# Fitting an Antibody Fv to the Surface of TusA

A surface that mixes nonpolar and charged groups asks two things of a binder: it must cover the hydrocarbon closely, and it must offer partners to the polar groups it removes from water. The sulfurtransferase TusA from Gammaproteobacteria poses this problem at a largely helical site, where leucines, prolines and aromatic rings lie beside arginines and carboxylates.

Target sequence: MTNHPERVSVQPRAGVLSADVTVDARQLPCPQPLLLMRRALRAQAPGTLLEVLATDPGSWRDFHSFARLSGTQLVRAEEREDHYCYWLRASE

Starting Fv: VH: EVQLVQSGAEVKKPGASVKVSCKASGYTFTISYMHWVRQAPGQGLEWIGYINPSRSTTTYARKFQGRVTMTADTSTSTVYMELSSLRSEDTAVYYCARQDFFTTAESWYWGQGTLVTVSS VL: DVQVTQSPSSLSASVGDRVTITCRSSQSNEILNFINYFSWYLHKPGKAPQLLIYEASSRASGVPDRFSGSGSGTDFTLTISSLQPEDFATYYCQQDYRYPLTFGQGTKVEIK

Co-folded model of the target and the binder:
């Protein structure tokens, strides 16, 4: 398997903003967080909420540019204490 | 409104080191890189590297690897670039450039430049 | 490393002229086949470089609409639709995707 399965997990649904899938792209240099997200997102059913964790500040540009240019919904982006978190919703 | 003020011109001998400072003032966005770029006389622009000031992580061009060190002092909003083992071809104007990533636009702010002259 | 070749190296023009400057990248810079981190700068002697265009075609804040960028992949163009007196400068393109970041050699736009 050429994917990064150890960086992608399926979690039980919980609460209103709970992600269905988490992609851990922390400590990866840009554009790797975006590429890992794109592979994971393409595997999801429409409506799936994907949560992506990243530490490279260039991910902020990558995720916002991707959403704007592709039309993919970036539901929320957060700067946390030691990482960034992005929520994207899979579309058709 | 973001202003970058660099330290003054330097004259150095071959083999010495130089440390150039770049102080940010005004509003600064935390999701950013601080780049260093130089221009030798009669030449174009050459990228040296960047530092993420909030995490002190760096990336350098291969040409400068082992000779350049970038550091940040967040308490004074200042970034430093130190270049060692200077040669005459290192004579250039050195610019710091802050790349701020915003949700709707990208902004770049450049310092005024610092002339470093390397001569015998 | 990505090499960026800029042309022409210089040109002479009059106020009101349409000016076109091109850059070619040695490799495609497209992320996911549609994101192009390619930029254009204006540089005057004694002043810091000024960003004009980012993401191939987006104007930076405060940049007049006579400046436009286009292109994708390996070929990029800066157009100044009606040259103004303040536009006589050296222009640089830059790929902003792969490290090391690399600039074109520059195009000096001079008064005819």
């Amino acid at each position: 398997m050429t994917n990064h399965p150890e960086r992608v997990s399926v979690q039980p649904r919980a609460g209103v903003l709970s992600a269905d899938v988490t992609v851990d792209a922390r400590q990866l240099p840009c554009p790797q967080p975006l590429l890992l997200m794109r592979r994971a997102l393409r595997a999801q059913a429409p409506g799936t909420l994907l949560e992506v964790l990243a530490t490279d500040p260039g991910s902020w540009r990558d995720f916002h540019s991707f959403a704007r240019l592709s039309g993919t919904q970036l539901v929320r982006a957060e700067e946390r204490e030691d990482h960034y978190c992005y929520w994207l919703r899979a579309s058709e | 409104e973001v202003q970058l003020v660099q330290s003054g011109a330097e004259v150095k001998k071959p083999g010495a080191s130089v440390k150039v400072s770049c102080k940010a003032s005004g509003y600064t966005f935390t999701i950013s890189y601080m780049h260093w770029v130089r221009q030798a006389p009669g030449q174009g622009l050459e990228w040296i590297g960047y530092i993420n000031p909030s995490r002190s992580t760096t990336t350098y061009a291969r040409k400068f690897q082992g000779r350049v060190t970038m550091t940040a002092d967040t308490s004074t909003s200042t970034v430093y670039m130190e270049l060692s083992s200077l040669r005459s071809e290192d004579t250039a104007v050195y610019y710091c450039a802050r790349q701020d990533f915003f949700t709707t636009a990208e902004s770049w702010y450049w310092g005024q430049g610092t002339l470093v002259t390397v001569s015998s | 490393d990505v090499q960026v070749t800029q042309s022409p190296s210089s040109l002479s023009a009059s106020v009101g002229d349409r000016v076109t400057i091109t850059c070619r990248s040695s490799q495609s810079n497209e992320i996911l086949n549609f994101i192009n981190y390619f930029s254009w700068y204006l540089h005057k002697p004694g002043k810091a470089p000024q960003l004009l265009i980012y993401e191939a075609s987006s104007r930076a804040s405060g940049v007049p609409d006579r400046f436009s960028g286009s292109g994708s992949g390996t070929d990029f163009t800066l157009t100044i639709s009606s040259l103004q007196p303040e536009d006589f400068a050296t222009y640089y393109c830059q790929q902003d995707y792969r490290y090391p970041l690399t600039f074109g050699q520059g195009t000096k736009v001079e008064i005819k």

Every structure and every effect on binding described here is computed rather than measured. Residues are numbered sequentially along each chain; those marked VH or VL belong to the binder, and the rest to TusA. Each variant is made from, and compared with, the working design, meaning the best one so far.

## The VH loops and the edges of the site

The first variant combines VH I31W and VH Y33M in CDR-H1, and predicted binding is weaker. In the starting design, VH Ile31 rests against Pro57, Trp60, Glu79 and Tyr84, while VH Tyr33 covers Pro57 and hydrogen-bonds to Asp56. Tryptophan may be too bulky, and methionine lacks the hydroxyl, but the variant has no reliable pose to support either explanation.

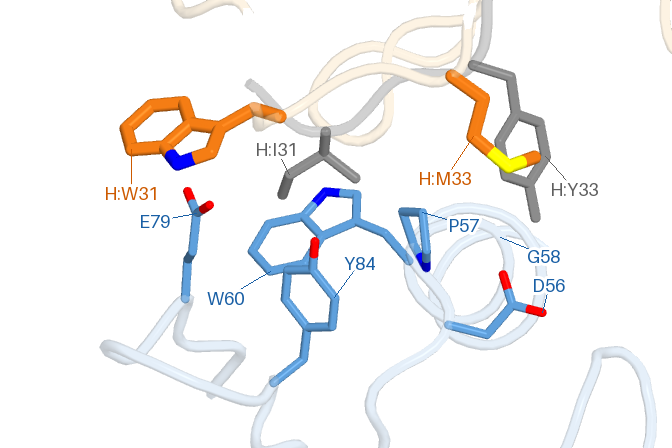
VH I31W and Y33M are laid onto the earlier pose near Asp56, Pro57, Trp60 and Tyr84, with old side chains gray, new ones orange and target residues blue. Only one of the repeated predictions is pictured each time, with dashes for its possible hydrogen bonds; the description keeps to bonds found in a majority of the models.

With VH N52P, VH F102I and VL E55Y, predicted binding is much weaker. The original VH residues only graze Pro57 and Trp60, respectively, whereas VL Glu55 in CDR-L2 hydrogen-bonds to Ser65 and forms a salt bridge with Arg68. Losing that carboxylate is a plausible cost, although the new pose is uncertain and the three effects cannot be separated.

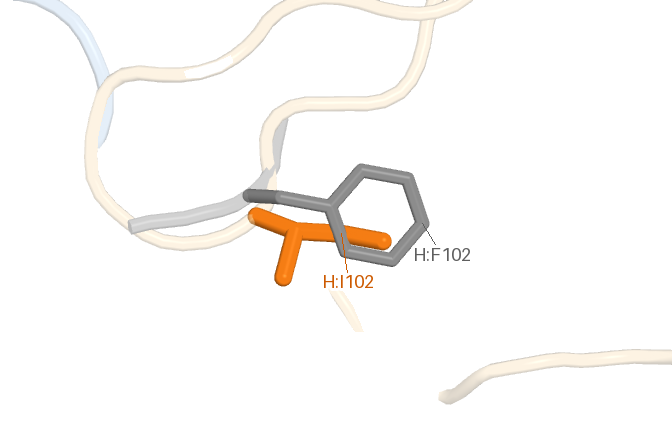
VH F102I is laid onto the earlier pose, with no target residue close enough to draw.

Pairing VH T30K with VL I31W gives weaker predicted binding. VH Thr30 has no lasting contact with TusA, and VL Ile31 only brushes Leu34. The variant cannot be placed reliably, and these sparse contacts do not explain the loss. The starting Fv remains the working design.

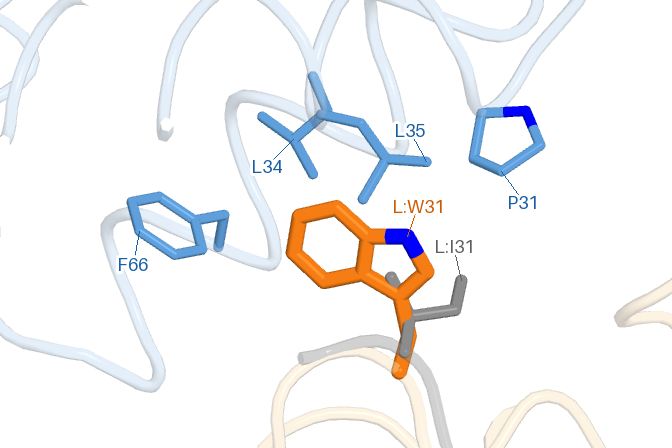
VL I31W is shown with target Pro31, Leu34, Leu35 and Phe66.

## CDR-H3 and the VL loops

VH T104P and VL Y97R together make predicted binding much stronger, and both are carried forward. VH position 104 makes no steady contact before or after, and in CDR-L3 the arginine only skims Pro31, where the tyrosine packed. The pose shifts, however: VH Phe101 gains Pro57, VH Phe102 settles against Trp60 and Tyr84, and VH Ile31 leaves Trp60 and Glu79. Proline may hold CDR-H3 in a useful shape, but neither substitution is tested alone.

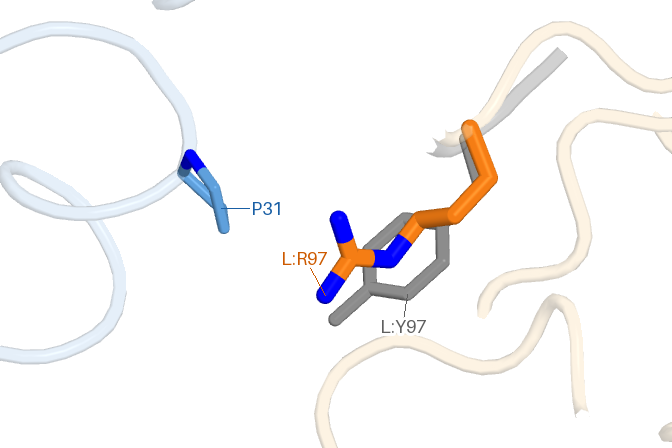
VL Y97R is shown beside target Pro31.

For VL F34I, predicted binding is stronger, and the substitution joins the working design. Both side chains at this CDR-L1 position lie against Phe66, Leu69 and Ser70. Since the partners are unchanged, the smaller, branched isoleucine probably fits the same mostly nonpolar patch more comfortably.

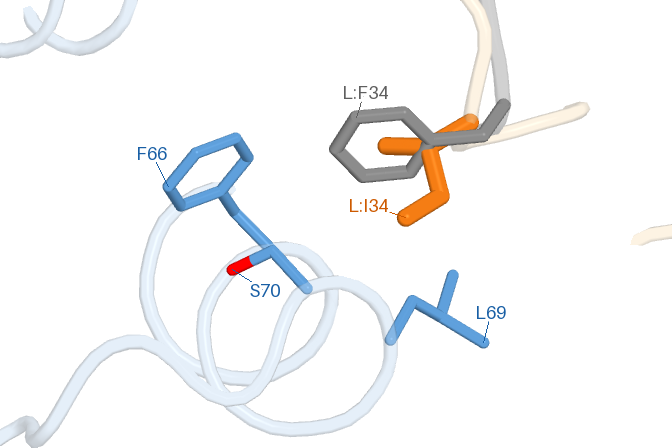
VL F34I is shown with Phe66, Leu69 and Ser70.

VH F101Y with VH F102M leaves predicted binding about the same, and the pair is not kept. The tyrosine preserves the ring's contacts with Pro57, Gly58 and Arg61. The flexible methionine retains Trp60 and exchanges Tyr84 for Glu79, so similar coverage may explain the similar result.

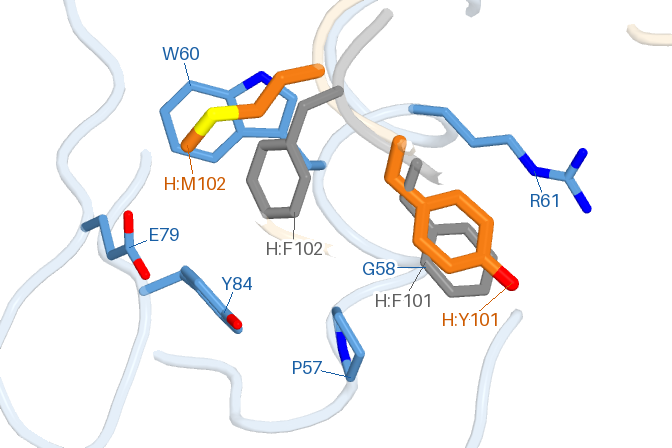
VH F101Y and F102M appear among Pro57, Gly58, Trp60, Arg61, Glu79 and Tyr84.

## Around Pro57, Arg61 and Asp62

The next variant carries VH Y33L, VH Q99E and VH F102M, and its predicted binding is weaker. Leucine loses the Asp56 hydrogen bond and most contact with Pro57, while methionine keeps Trp60 but not Tyr84. VH Glu99 forms a salt bridge with Arg61, which the glutamine scarcely reached, and VH Ile31 gains packing on Pro57, Trp60 and Glu79. A new salt bridge need not help, perhaps because stripping water from a carboxylate is costly.

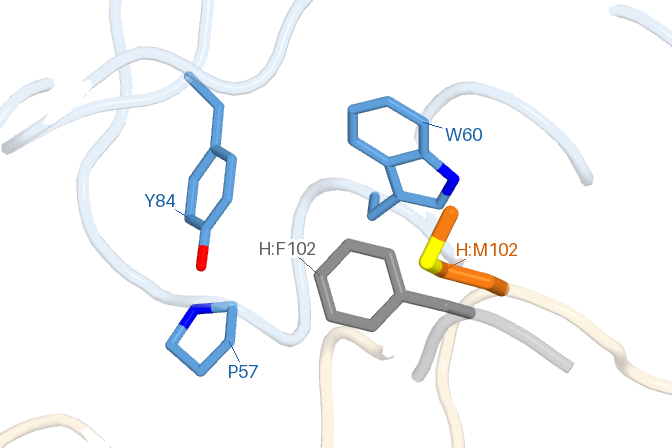
VH F102M is shown with Pro57, Trp60 and Tyr84.

VL Y37E alone makes predicted binding much weaker. VL Tyr37 lies against Arg61 and hydrogen-bonds to the Asp62 side chain and the backbone of both residues. No dependable pose emerges for the variant, but glutamate lacks the ring and would probably be repelled by Asp62.

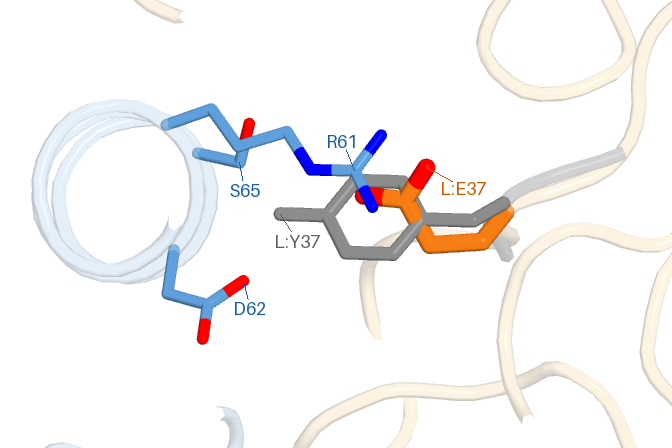
VL Y37E is laid onto the earlier pose near Arg61, Asp62 and Ser65.

When VH Y33L, VH F101P and VL I35L are combined, predicted binding is much weaker. VH Leu33 keeps Pro57 without the Asp56 bond, and VH Pro101 keeps Arg61 but gives up Pro57 and Gly58. VL Leu35 meets Ser65 and Phe66 as the isoleucine did. VL Tyr37 also loses its hydrogen bonds to the target backbone, suggesting that the disturbance spreads beyond the substituted positions.

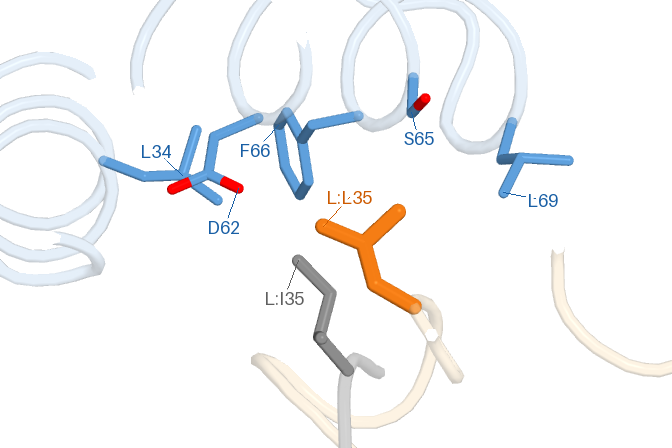
VL I35L appears with target Leu34, Asp62, Ser65, Phe66 and Leu69.

## The Leu34 helix and the Pro57 patch

With VL L32Y, predicted binding is much weaker. VL Leu32 nestles among target Leu34, Leu35, Arg38 and Phe66. Tyrosine loses Phe66, and neighboring VL Ile31 loses its packing on Pro31. The longer, polar-tipped ring seems unable to sit as snugly as leucine.

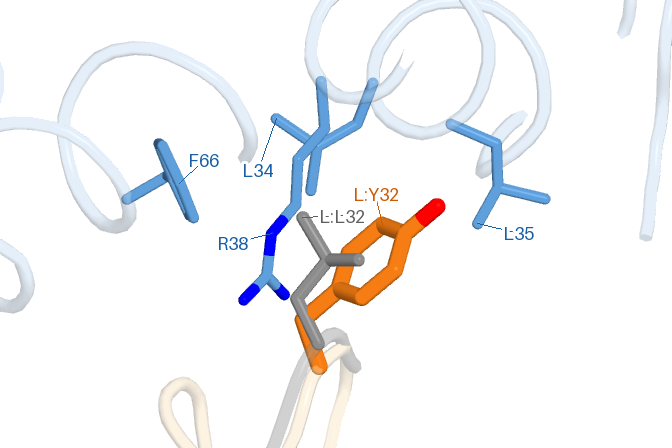
VL L32Y is shown among target Leu34, Leu35, Arg38 and Phe66.

VH Y33H with VL Y37D yields much weaker predicted binding. The Fv adopts a different pose, in which VH His33 leaves Asp56 and Pro57 to graze Arg42 and Ala43. VL Asp37 trades Arg61 and Asp62 for salt bridges with Arg38 and Arg42, which apparently cannot replace the original fit.

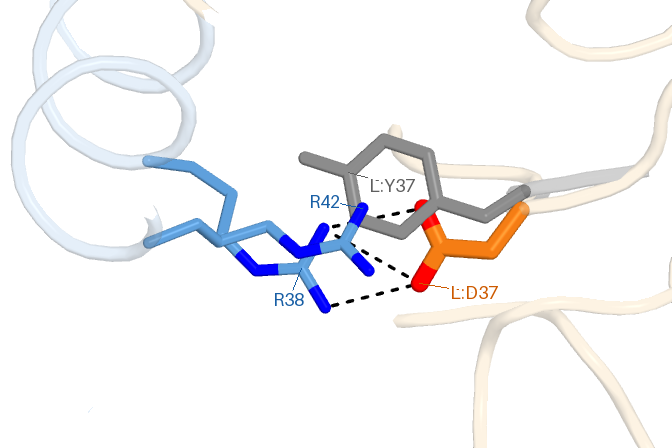
VL Y37D appears near Arg38 and Arg42, with the old binder laid onto the new pose.

For VH Y33L, VH F101K and VH W108Y, predicted binding is much weaker. VH Leu33 holds neither Asp56 nor Pro57, and VH position 108 has no steady target contact in either form. VH Lys101 makes only glancing contacts where phenylalanine covered Pro57, Gly58 and Arg61. A flexible cation is plausibly a poor substitute for a ring beside Arg61.

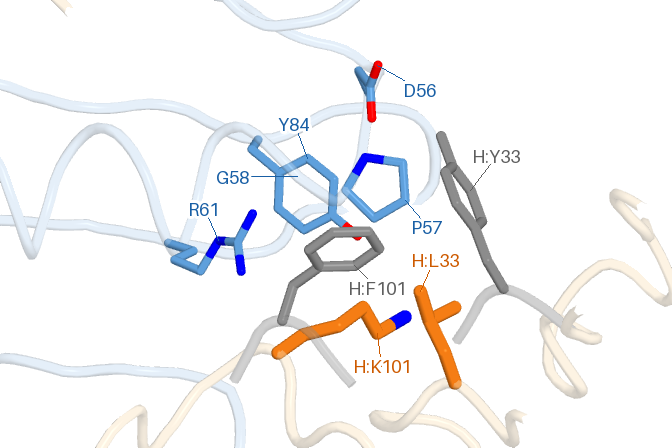
VH F101K and Y33L are shown with Asp56, Pro57, Gly58, Arg61 and Tyr84.

## Around Trp60 and Tyr84

Combining VH Y33L, VH F102M and VL N33G makes predicted binding stronger, and all three enter the working design. Leucine gives up the Asp56 bond and most Pro57 contact, methionine keeps only Trp60, and VH Ile31 gains Pro57, Trp60 and Glu79. The same two VH substitutions fare worse alongside VH Q99E, so the difference lies in adding VL Gly33, keeping VH Gln99, or both. Neither asparagine nor glycine at VL position 33 steadily touches TusA, so any benefit there may come from loop conformation.

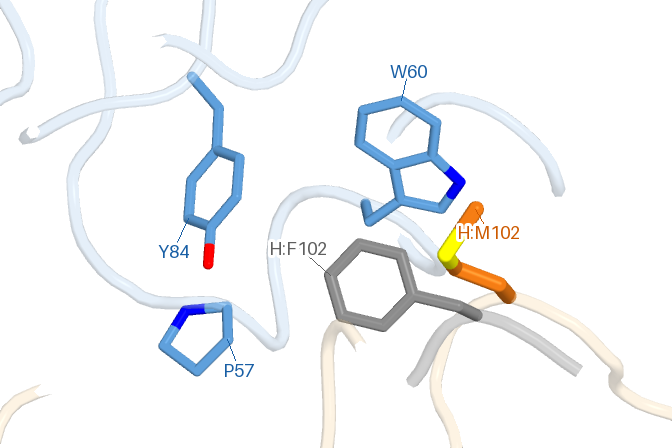
VH F102M appears beside Pro57, Trp60 and Tyr84.

After VH I31S, predicted binding is essentially unchanged, and isoleucine stays. Serine surrenders the packing on Pro57, Trp60, Glu79 and Tyr84, while VH Met102 picks up Glu79. Either the methionine compensates or the isoleucine contributes less than its contacts suggest.

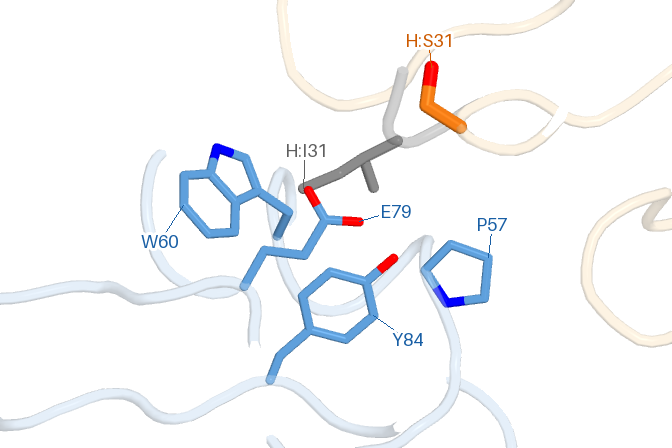
VH I31S is shown with Pro57, Trp60, Glu79 and Tyr84.

## Along the Arg61 helix

A variant with VL L32F, VL Y37I and VL E55A shows much weaker predicted binding. It enlarges the leucine beside Phe66, removes the hydroxyl directed at Asp62, and deletes the carboxylate serving Ser65 and Arg68. Any of these could matter, and the pose is too uncertain to distinguish them.

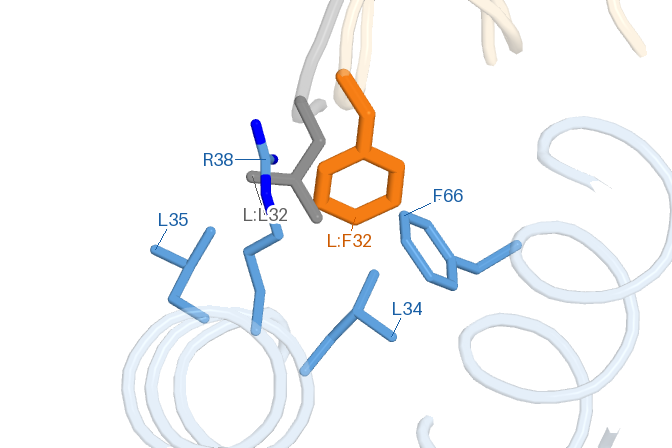
VL L32F is laid onto the earlier pose near target Leu34, Leu35, Arg38 and Phe66.

VH R55Y, VL Y37W and VL D96E together give weaker predicted binding. In CDR-H2, VH Tyr55 packs against Asp82, which the arginine only brushed. VL Trp37 contacts Arg61 and Ser65 and still bonds to Asp62, and VL Glu96 preserves the Arg61 salt bridge. Both VL positions lose their backbone hydrogen bonds, however, which suggests that similar chemistry is insufficient when the geometry changes.

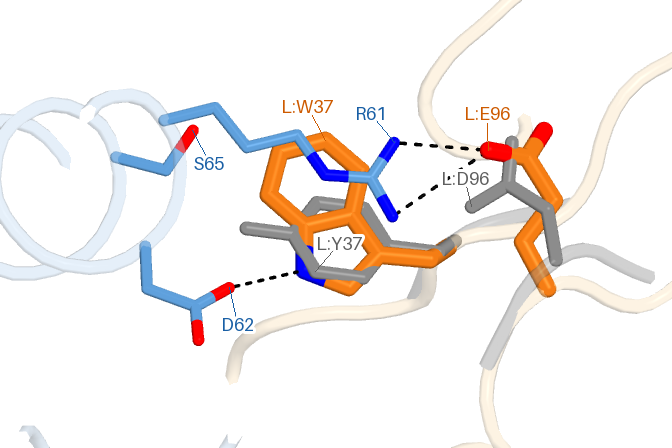
VL Y37W and D96E appear with Arg61, Asp62 and Ser65.

With VH F101H and VL I35V, predicted binding is much weaker. Histidine retains Pro57, Gly58 and Arg61 and adds a hydrogen bond to the Pro57 backbone, while valine retains Ser65 and Phe66. VH Ile31 loses Pro57 and Glu79. These contacts hardly account for so large a drop, though both smaller side chains may bury less nonpolar surface.

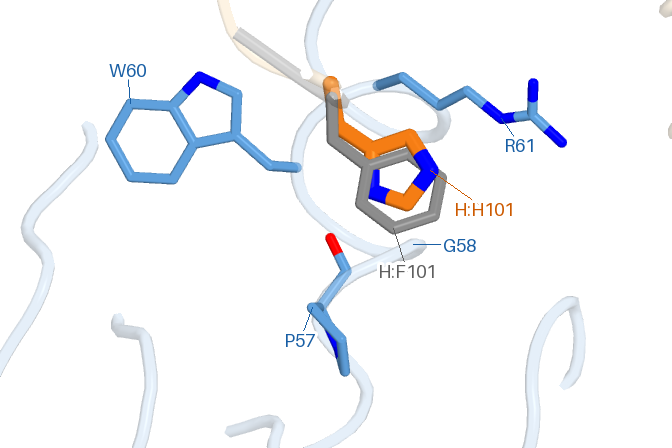
VH F101H is shown with Pro57, Gly58, Trp60 and Arg61.

## The interface as a whole

The best design carries VH Y33L, F102M and T104P with VL N33G, F34I and Y97R. Its predicted binding is much stronger than that of the starting Fv, and its interface is modelled with confidence.

Final Fv: VH: EVQLVQSGAEVKKPGASVKVSCKASGYTFTISLMHWVRQAPGQGLEWIGYINPSRSTTTYARKFQGRVTMTADTSTSTVYMELSSLRSEDTAVYYCARQDFMTPAESWYWGQGTLVTVSS VL: DVQVTQSPSSLSASVGDRVTITCRSSQSNEILGIINYFSWYLHKPGKAPQLLIYEASSRASGVPDRFSGSGSGTDFTLTISSLQPEDFATYYCQQDRRYPLTFGQGTKVEIK

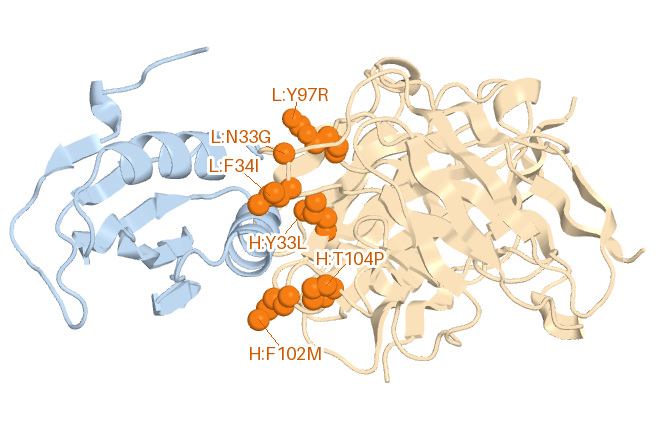
The final complex shows TusA in pale blue and the binder in pale orange, with side chains that differ from the start as orange spheres.

The predictions favor aliphatic side chains around target Phe66: leucine at VL 32 and isoleucine at VL 34, beside the retained VL Ile35. At the polar center they favor VL Tyr37, whose ring meets Arg61 and whose hydroxyl can bond to Asp62. VL Asp96 and VL Glu55 supply acidic partners for Arg61 and Arg68, and phenylalanine or tyrosine at VH 101 covers Pro57 and Gly58, although these preferences rest on combined substitutions. So does the advantage of VH Pro104 with VL Arg97, and that of VL Gly33 with VH Leu33 and VH Met102.

The Trp60 edge appears more forgiving, accepting serine at VH 31 and methionine at VH 102. The predictions argue against an aromatic ring at VL 32, an acid at VL 37 and, less directly, proline, lysine or histidine at VH 101. Above all, they favor preserving close packing and the existing backbone hydrogen bonds around Arg61 over simply adding salt bridges.